The binder covers a surface of small nuclear ribonucleoprotein E, from the Fusarium sambucinum species complex, made up of an exposed strand edge, a neighbouring helix and nearby loops. The strand offers backbone hydrogen bonds, with nonpolar side chains on either side.

Target sequence: MTGRGGGGGRRVLVPPINFIFKLLQSHATVSVWLYEQLSIRIEGKIRGFDEFMNLVIDDAVEVKQITKTNDKESRRPLGQILLKGDNVSLIQSAAS

Starting minibinder, 63 residues: GEKIKIIDQYVPLAENQSESDVQPMPYVKLKDGKRVPAEVTKEVVIDKNGKRYAKVRWIIHLN

In silico complex, binder last:
């Protein structure tokens, strides 16, 4: 990890552990966005995570997004999965 | 010289959501597979049809 800053502002390069921990404690369903995989999201409940942001997702569902060639969202259950932290771009809490 | 790469992602927001419901990772995975740190910003934007998005911006220093 490089780019440690001292002036004008701080860059926090630590994973957003408080946000993820709140989602875990609340049993919230989340939508996980993936790098270089814009047509697919993973939805589920965060069961666990580590310092590398690897996520264990319970009740995981692959959600294929609507595209120009596909006008219908499709859903495929995956059960419990491990998402490697390298592939996670962002986490969005789902609307209730 | 200093080189900067900007990556933007528009995350649709439901009626009851705000940018606080979107947590970007403070890194980006480059094409070669390397994870690099990034400065991240979020703001709410509205398109021409009134749809709301969280505009997530990753700013990467390539030096």
């Amino acid at each position: 990890m490089t780019g440690r800053g001292g002036g004008g502002g701080r860059r926090v390069l630590v994973p957003p552990i408080n946000f993820i921990f709140k989602l875990l404690q609340s049993h919230a369903t989340v939508s996980v966005w993936l790098y270089e995989q814009l047509s697919i999201r993973i939805e589920g409940k965060i069961r666990g995570f580590d310092e590398f942001m690897n996520l264990v997702i319970d009740d995981a569902v692959e959600v294929k997004q609507i595209t120009k060639t596909n006008d219908k969202e499709s859903r495929r259950p995956l059960g419990q999965i491990l998402l490697k932290g390298d592939n996670v771009s962002l986490i969005q809490s789902a609307a209730s | 010289g200093e080189k900067i790469k900007i990556i933007d992602q528009y995350v649709p927001l439901a009626e009851n959501q705000s940018e606080s419901d979107v947590q970007p990772m403070p890194y980006v995975k480059l094409k070669d597979g390397k994870r690099v740190p990034a400065e991240v910003t979020k703001e709410v934007v509205i398109d021409k049809n009134g749809k709301r998005y969280a505009k997530v911006r990753w700013i990467i220093h390539l030096n």

All structures and binding effects here are computed predictions, not experimental measurements. At the start, binder D21, Q23 and M25 pair their backbones with target S93, I91 and S89. Each step makes one or more mutations in the parent, the best design so far. Mutations always refer to binder residues.

## Step 1: A14S/M25L

What happens when two loop residues change through A14S/M25L?

Result: The modelled interaction gets weaker, and the starting design remains the parent. Binder L25 keeps methionine's backbone bond and its contacts with target P16, M53 and V88, but no longer packs against S89 and I91. Binder residue 14 only grazes target A95 either way. Methionine's longer reach may matter, although neither mutation is tested alone.

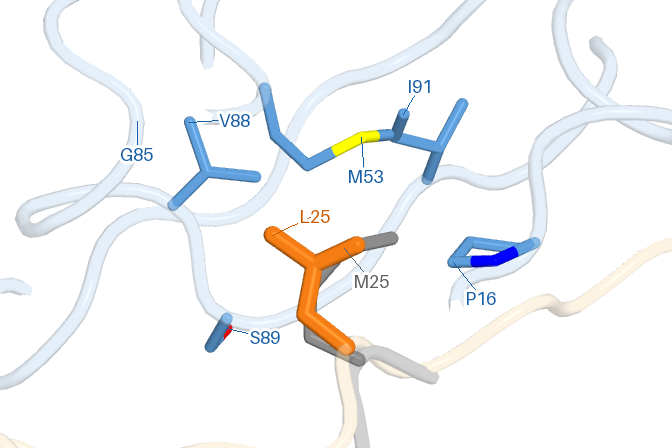
M25L near target P16, M53, S89 and I91, with the old side chain gray, the new one orange and target residues blue. Dashes in these pictures mark polar contacts in a single prediction; the text follows the consensus of the predictions, so the two can differ.

## Step 2: D21N/Q23I

How does D21N/Q23I affect the segment paired with the target's strand?

Result: The modelled interaction gets stronger, and this design becomes the parent. In the binder's loop, N21 keeps aspartate's hydrogen bonds to target S93 and adds one to the A94 backbone, plausibly because an amide can donate hydrogen bonds. On the second strand, binder I23 retains glutamine's contacts and adds packing against target I91, a nonpolar neighbour suited to isoleucine. Either mutation, or both, could be responsible.

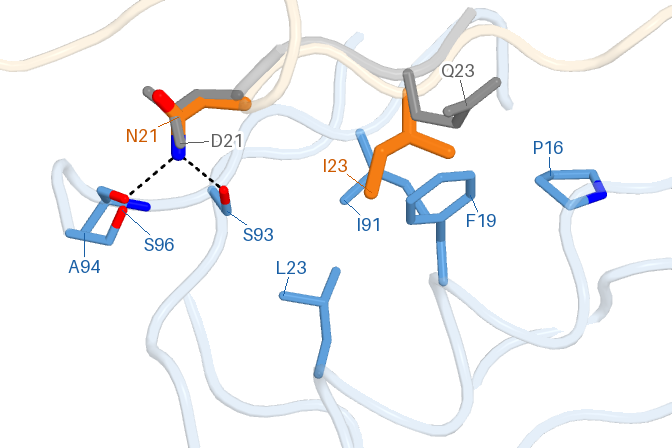
D21N/Q23I with target P16, F19, I91, S93 and A94.

## Step 3: E39W

What does E39W do on the binder's fifth strand?

Result: It weakens the modelled interaction and is dropped. Binder E39 lies against target R10, R11 and L13, whereas tryptophan finds no lasting contact. An acidic side chain probably suits this arginine-bearing loop better than a bulky ring.

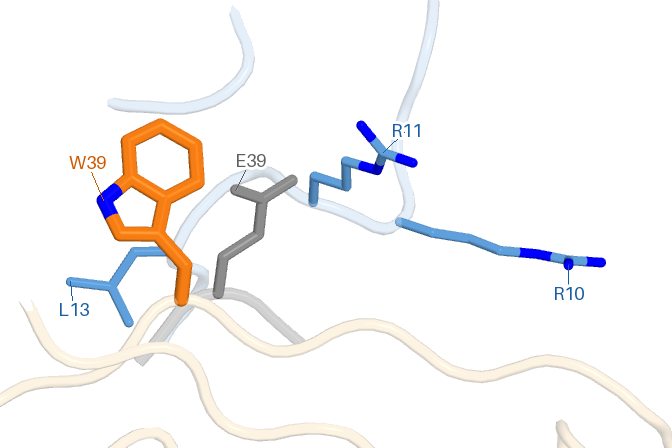
E39W beside target R10, R11 and L13.

## Step 4: N21E

What if N21E puts a longer, charged side chain in the loop?

Result: The modelled interaction is weaker, so N21 stays. Glutamate preserves the backbone pairing with target S93 but loses asparagine's side-chain hydrogen bonds to S93 and the A94 backbone. Its length and its inability to donate a hydrogen bond are likely causes.

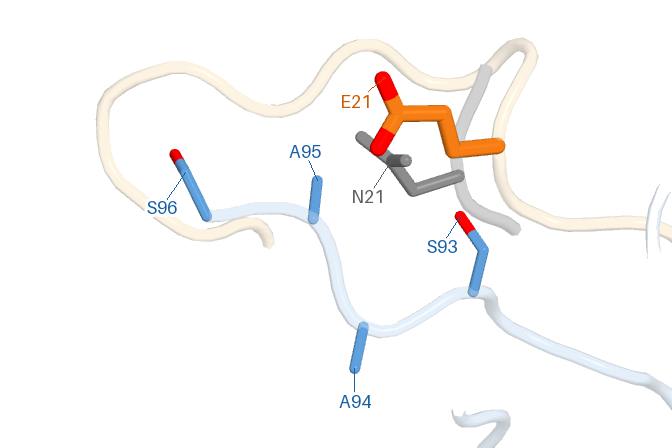
N21E beside target S93 and A94.

## Step 5: N21Q/A38I

How do the loop mutations N21Q/A38I fare together?

Result: The modelled interaction gets much weaker, and neither is kept. Binder Q21 still bonds to the backbones of target S93 and A94 but loses the side-chain bond to S93. Binder I38 gives up alanine's faint contact with target L13. Elsewhere, binder K29 leaves target Y35 and N87 for D86. The loss cannot be assigned to one mutation.

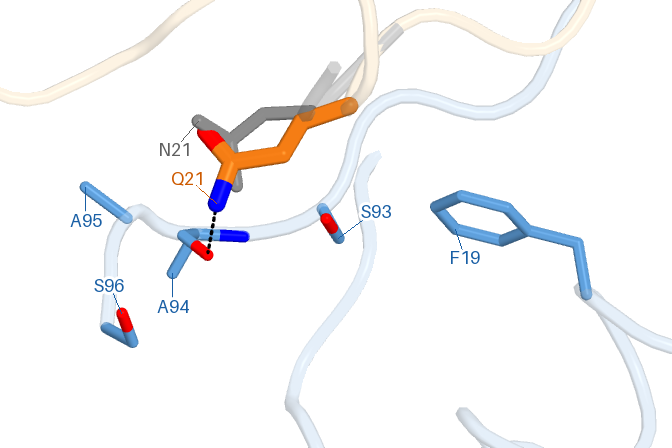
N21Q with target F19, S93 and A94.

## Step 6: A38I/H61W

What follows from A38I/H61W, which enlarges a loop residue and a sixth-strand residue?

Result: A much weaker modelled interaction follows, leaving the parent in place. Binder I38 only brushes target R11 and L13, and binder residue 61 has no stable target contact before or after. Binder K29 again loses target Y35 and N87. Since both designs containing A38I show this shift, isoleucine may disturb the binder's shape, but it is never tested alone.

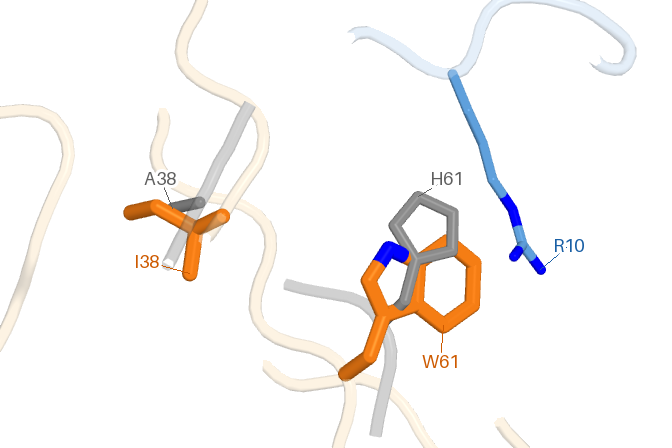
A38I/H61W with target R10.

## Step 7: N21Y

How does the loop respond to an aromatic ring, through N21Y?

Result: The modelled interaction becomes much weaker, and tyrosine is discarded. The variant has no reliable predicted placement, so its contacts are unknown. The ring probably cannot reproduce asparagine's close hydrogen bonds to target S93 and A94.

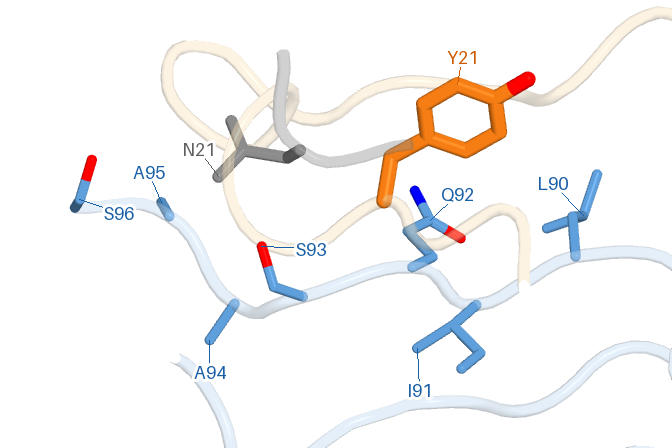
N21Y laid onto the parent's pose, near target Q92, S93 and A94.

## Step 8: N21L

What about N21L, which is closer to asparagine in size?

Result: Leucine also makes the modelled interaction much weaker and is not kept. No dependable bound arrangement emerges. Leucine resembles asparagine in shape but lacks its amide, suggesting that size alone is not enough beside target S93 and A94.

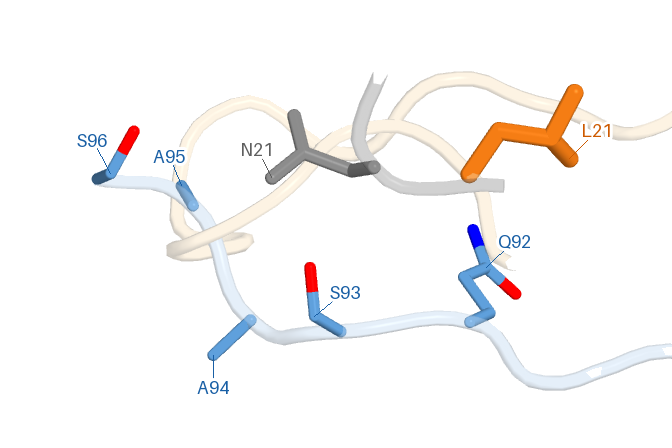
N21L laid onto the parent's pose, near target S93 and A94.

## Step 9: R35E

What does reversing a fourth-strand charge with R35E do?

Result: The modelled interaction weakens, so arginine stays. Binder R35 forms a salt bridge with target D86 and a hydrogen bond to the F52 backbone. Glutamate loses these and places negative charge beside D86. Binder K29 picks up a salt bridge to D86, apparently without making up the difference.

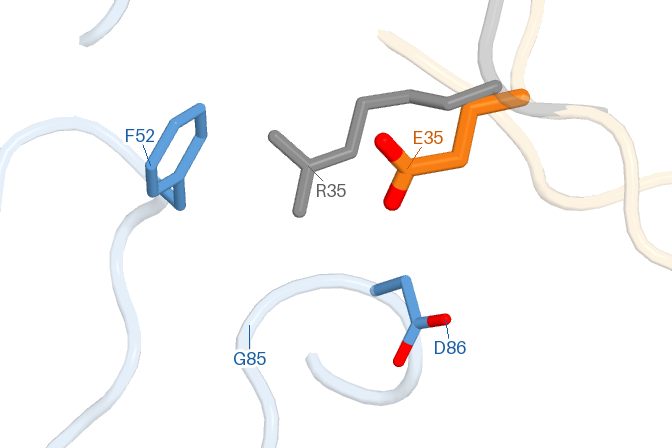
R35E with target F52, G85 and D86.

## Step 10: P24D

How does P24D affect the binder's second strand?

Result: The modelled interaction is much weaker, and proline is retained. Either residue makes only slight target contact, so local contacts do not explain the drop. Elsewhere, binder Q9 shifts off target W33, binder V11 loses target L90, and binder P26 loses target P16. Proline's restricted backbone may help position this segment.

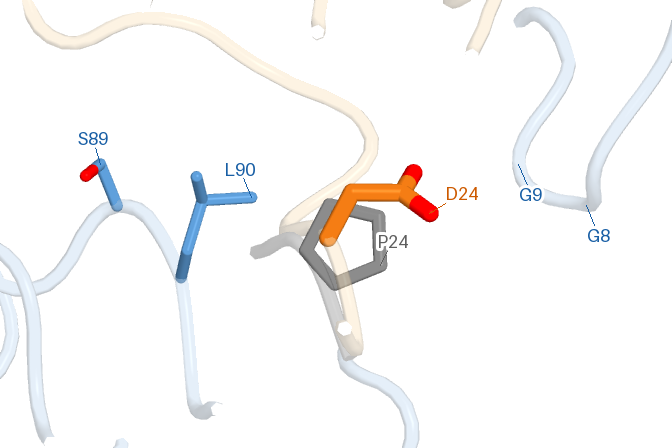
P24D with target G8, G9, S89 and L90.

## Step 11: V28H/V40A

What comes of replacing valines on the third and fifth strands with V28H/V40A?

Result: The modelled interaction is essentially unchanged, and the parent stays. Binder H28 rests against target Y35, which valine only skims. Binder A40 keeps a marginal contact with target L13 and loses one with R11. The effects may be small or may cancel.

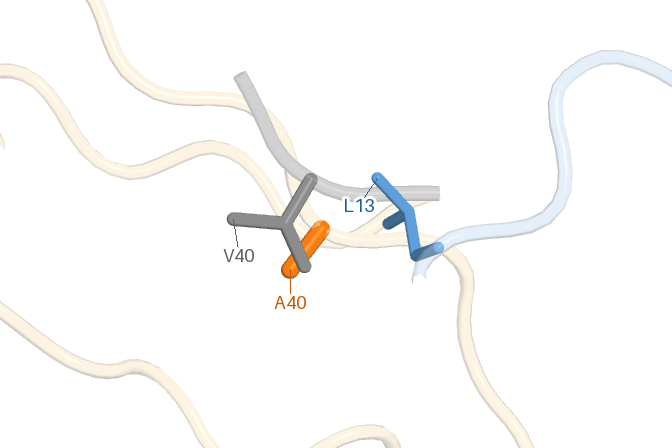
V40A beside target L13.

## Step 12: V11E/V22S

What if V11E/V22S makes positions on the first and second strands polar?

Result: The modelled interaction gets much weaker, and the pair is dropped. In the parent, binder V11 sits against target W33 and L90, and binder V22 against L90 and Q92. The variant cannot be placed with confidence. Losing nonpolar cover over W33 and L90 is a plausible cause, though each mutation's share is unknown.

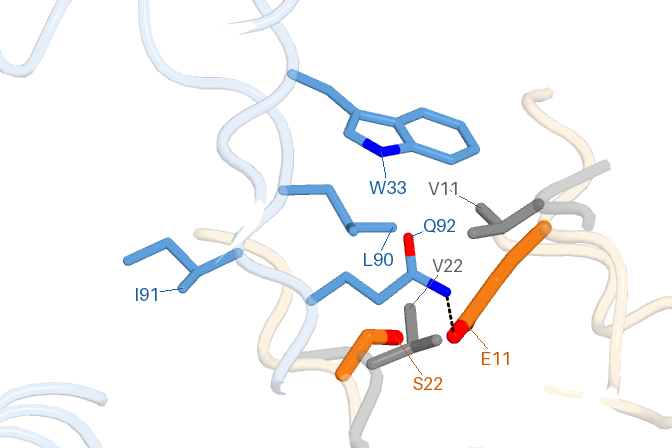
V11E/V22S laid onto the parent's pose, with target W33, L90 and Q92.

## Step 13: V11P/N21D

How does V11P/N21D, which restores the original aspartate, compare with the parent?

Result: Its modelled interaction is weaker, so neither mutation is carried forward. Binder P11 contacts target W33 and L90 as valine does. Binder D21 keeps the bonds to target S93 but loses the one to A94. This fits a preference for asparagine, although proline could also strain the first strand.

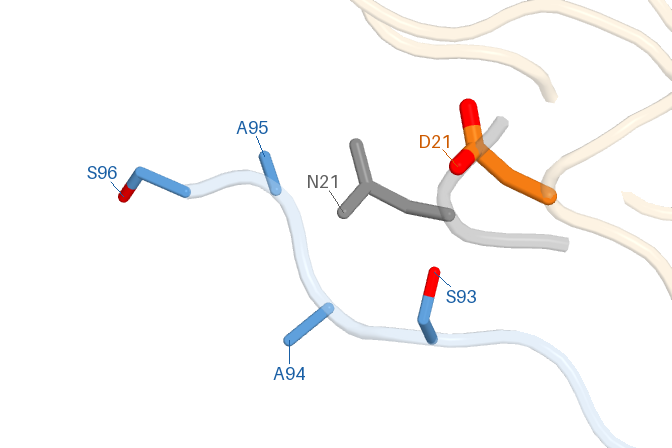
N21D beside target S93 and A94.

## Step 14: L13M/Y27I

What is the effect of L13M/Y27I, in a loop and the third strand?

Result: The pair weakens the modelled interaction and is set aside. Binder residue 13 stays at the fringe of target Q92. Binder Y27 hydrogen-bonds to the target G85 backbone and, through its own backbone, to Y35, whereas I27 holds no steady contact. Binder R35 also loses its bond to target F52. The contacts point toward Y27I without isolating it.

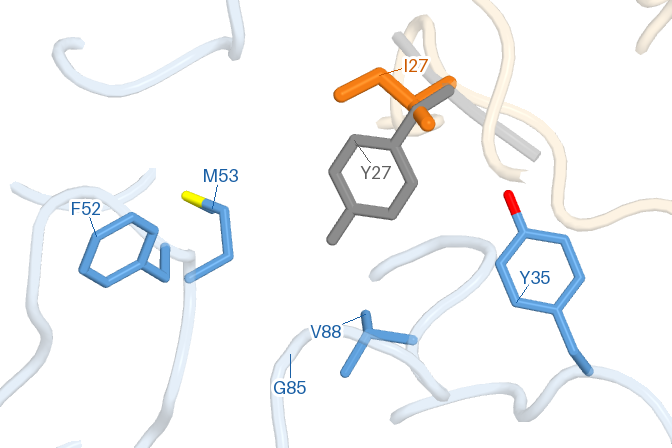
Y27I with target Y35, F52, M53 and G85.

## Step 15: N21E/E39D

What happens when N21E/E39D lengthens one side chain and shortens another?

Result: The modelled interaction comes out weaker, and the parent is unchanged. Binder E21 touches target S93 and keeps the backbone pairing, but lacks asparagine's side-chain bonds. Binder D39 loses glutamate's contacts with target R10, R11 and L13. N21E is unfavorable alone, so the contribution of E39D is uncertain.

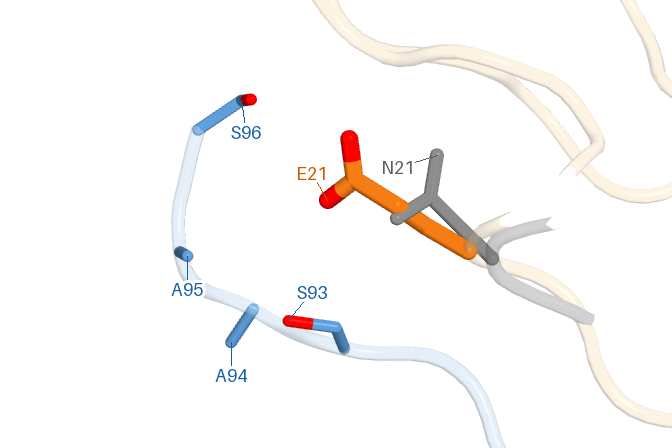
N21E with target S93, A94 and A95.

## Step 16: N21I

How does the branched, nonpolar side chain of N21I fare?

Result: It gives a much weaker modelled interaction, and N21 is kept. As with tyrosine and leucine, the placement is too uncertain to read contacts. Isoleucine's side chain cannot hydrogen-bond to target S93 or A94, which probably contributes.

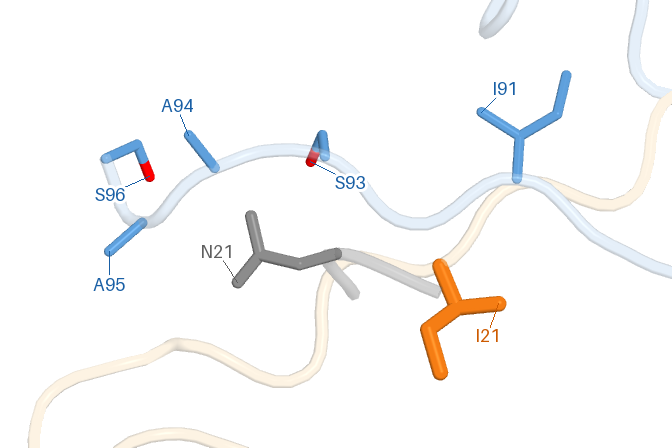
N21I laid onto the parent's pose, near target I91, S93 and A94.

## Step 17: Q17M

What does exchanging a loop amide for a thioether through Q17M do?

Result: The modelled interaction gets weaker, so glutamine remains. Binder Q17 hydrogen-bonds to target Q92 and the S93 backbone and touches A95. Methionine only packs against Q92 and A95, and binder R35 loses its bond to target F52. Packing seems a poor substitute for polar bonds here.

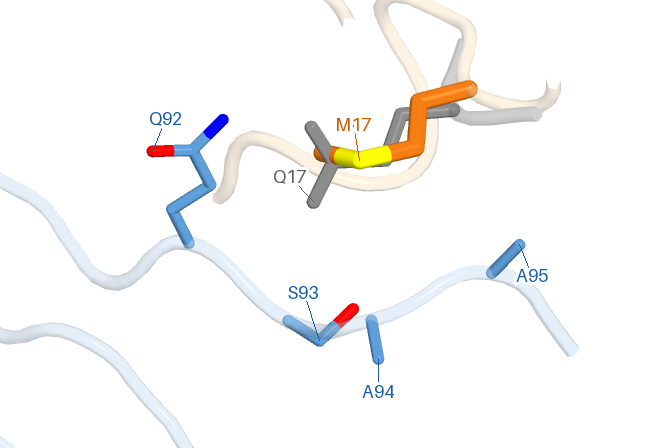
Q17M with target Q92, S93 and A95.

## Step 18: V11Y/E39D

How does V11Y/E39D, combining a larger side chain with a shorter acid, turn out?

Result: The modelled interaction weakens, and neither mutation is adopted. Binder Y11 keeps valine's contacts with target W33 and L90. Binder D39 forms a salt bridge with target R11 but no longer contacts R10 or L13. Binder Q9 and P26 also lose target W33 and P16, respectively. Tyrosine's bulk or aspartate's short reach could be responsible.

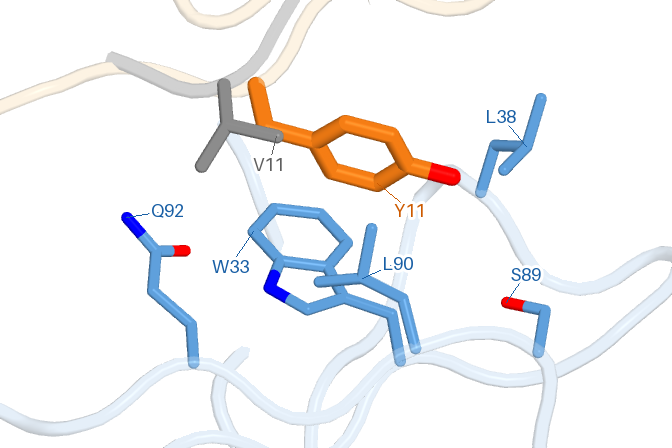
V11Y with target W33, L38, L90 and Q92.

## Step 19: P26L

What happens when P26L replaces a loop proline?

Result: The modelled interaction gets stronger, and the mutation is kept. Binder L26 retains proline's contact with target P16 and also reaches V12. Binder P24 and V40 now meet V12 too, and binder Y27 settles against target M53. Leucine may help gather a nonpolar cluster around the target's N-terminal loop.

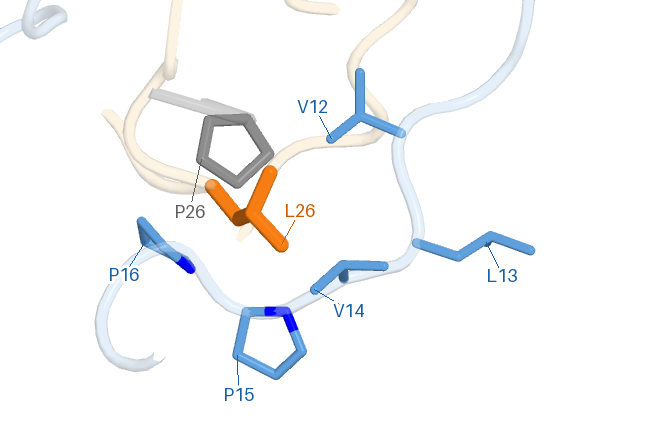
P26L with target V12, L13, P15 and P16.

## The resulting design

The best design overall carries D21N/Q23I/P26L. Its modelled interaction is much stronger than the starting design's, and its interface is predicted with confidence.

Final sequence: GEKIKIIDQYVPLAENQSESNVIPMLYVKLKDGKRVPAEVTKEVVIDKNGKRYAKVRWIIHLN

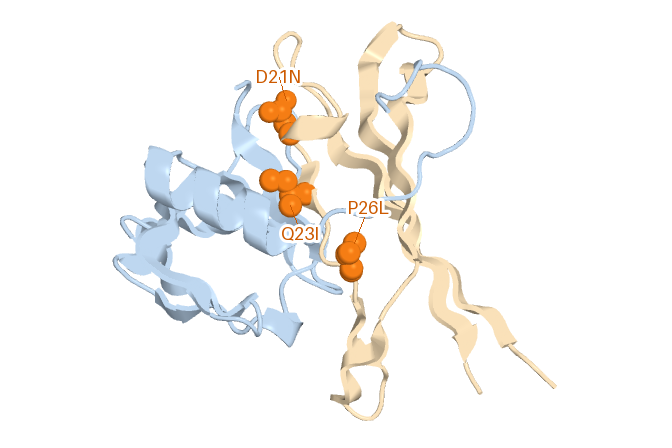
The whole final complex, with the target pale blue, the binder pale orange and side chains that differ from the start as orange spheres.

## What does this target want from a binder?

The predictions favor backbone pairing of binder positions 21, 23 and 25 with target S93, I91 and S89. In the final model, binder V40 and K42 also pair with target V12 and R10.

Around this pairing, they favor nonpolar side chains: binder I23 and M25 against the target patch of P16, F19, M53 and I91, binder L26 against target V12 and P16, and binder V11 and V22 over the target's W33 and L90 surface. Of these, only position 26 is tested alone.

At the edges, they favor specific polar groups. The clearest is a short amide, binder N21, beside target S93 and A94. Others are binder Q17 at target Q92, binder R35 opposite target D86, binder E39 near target R11 and, less certainly, binder Y27 at target G85.

The predictions disfavor nonpolar, bulky or longer side chains at binder position 21, methionine at 17, negative charge at 35, tryptophan at 39, and making 11 and 22 polar together. They also favor keeping binder P24 and probably A38, which can matter despite making little direct contact.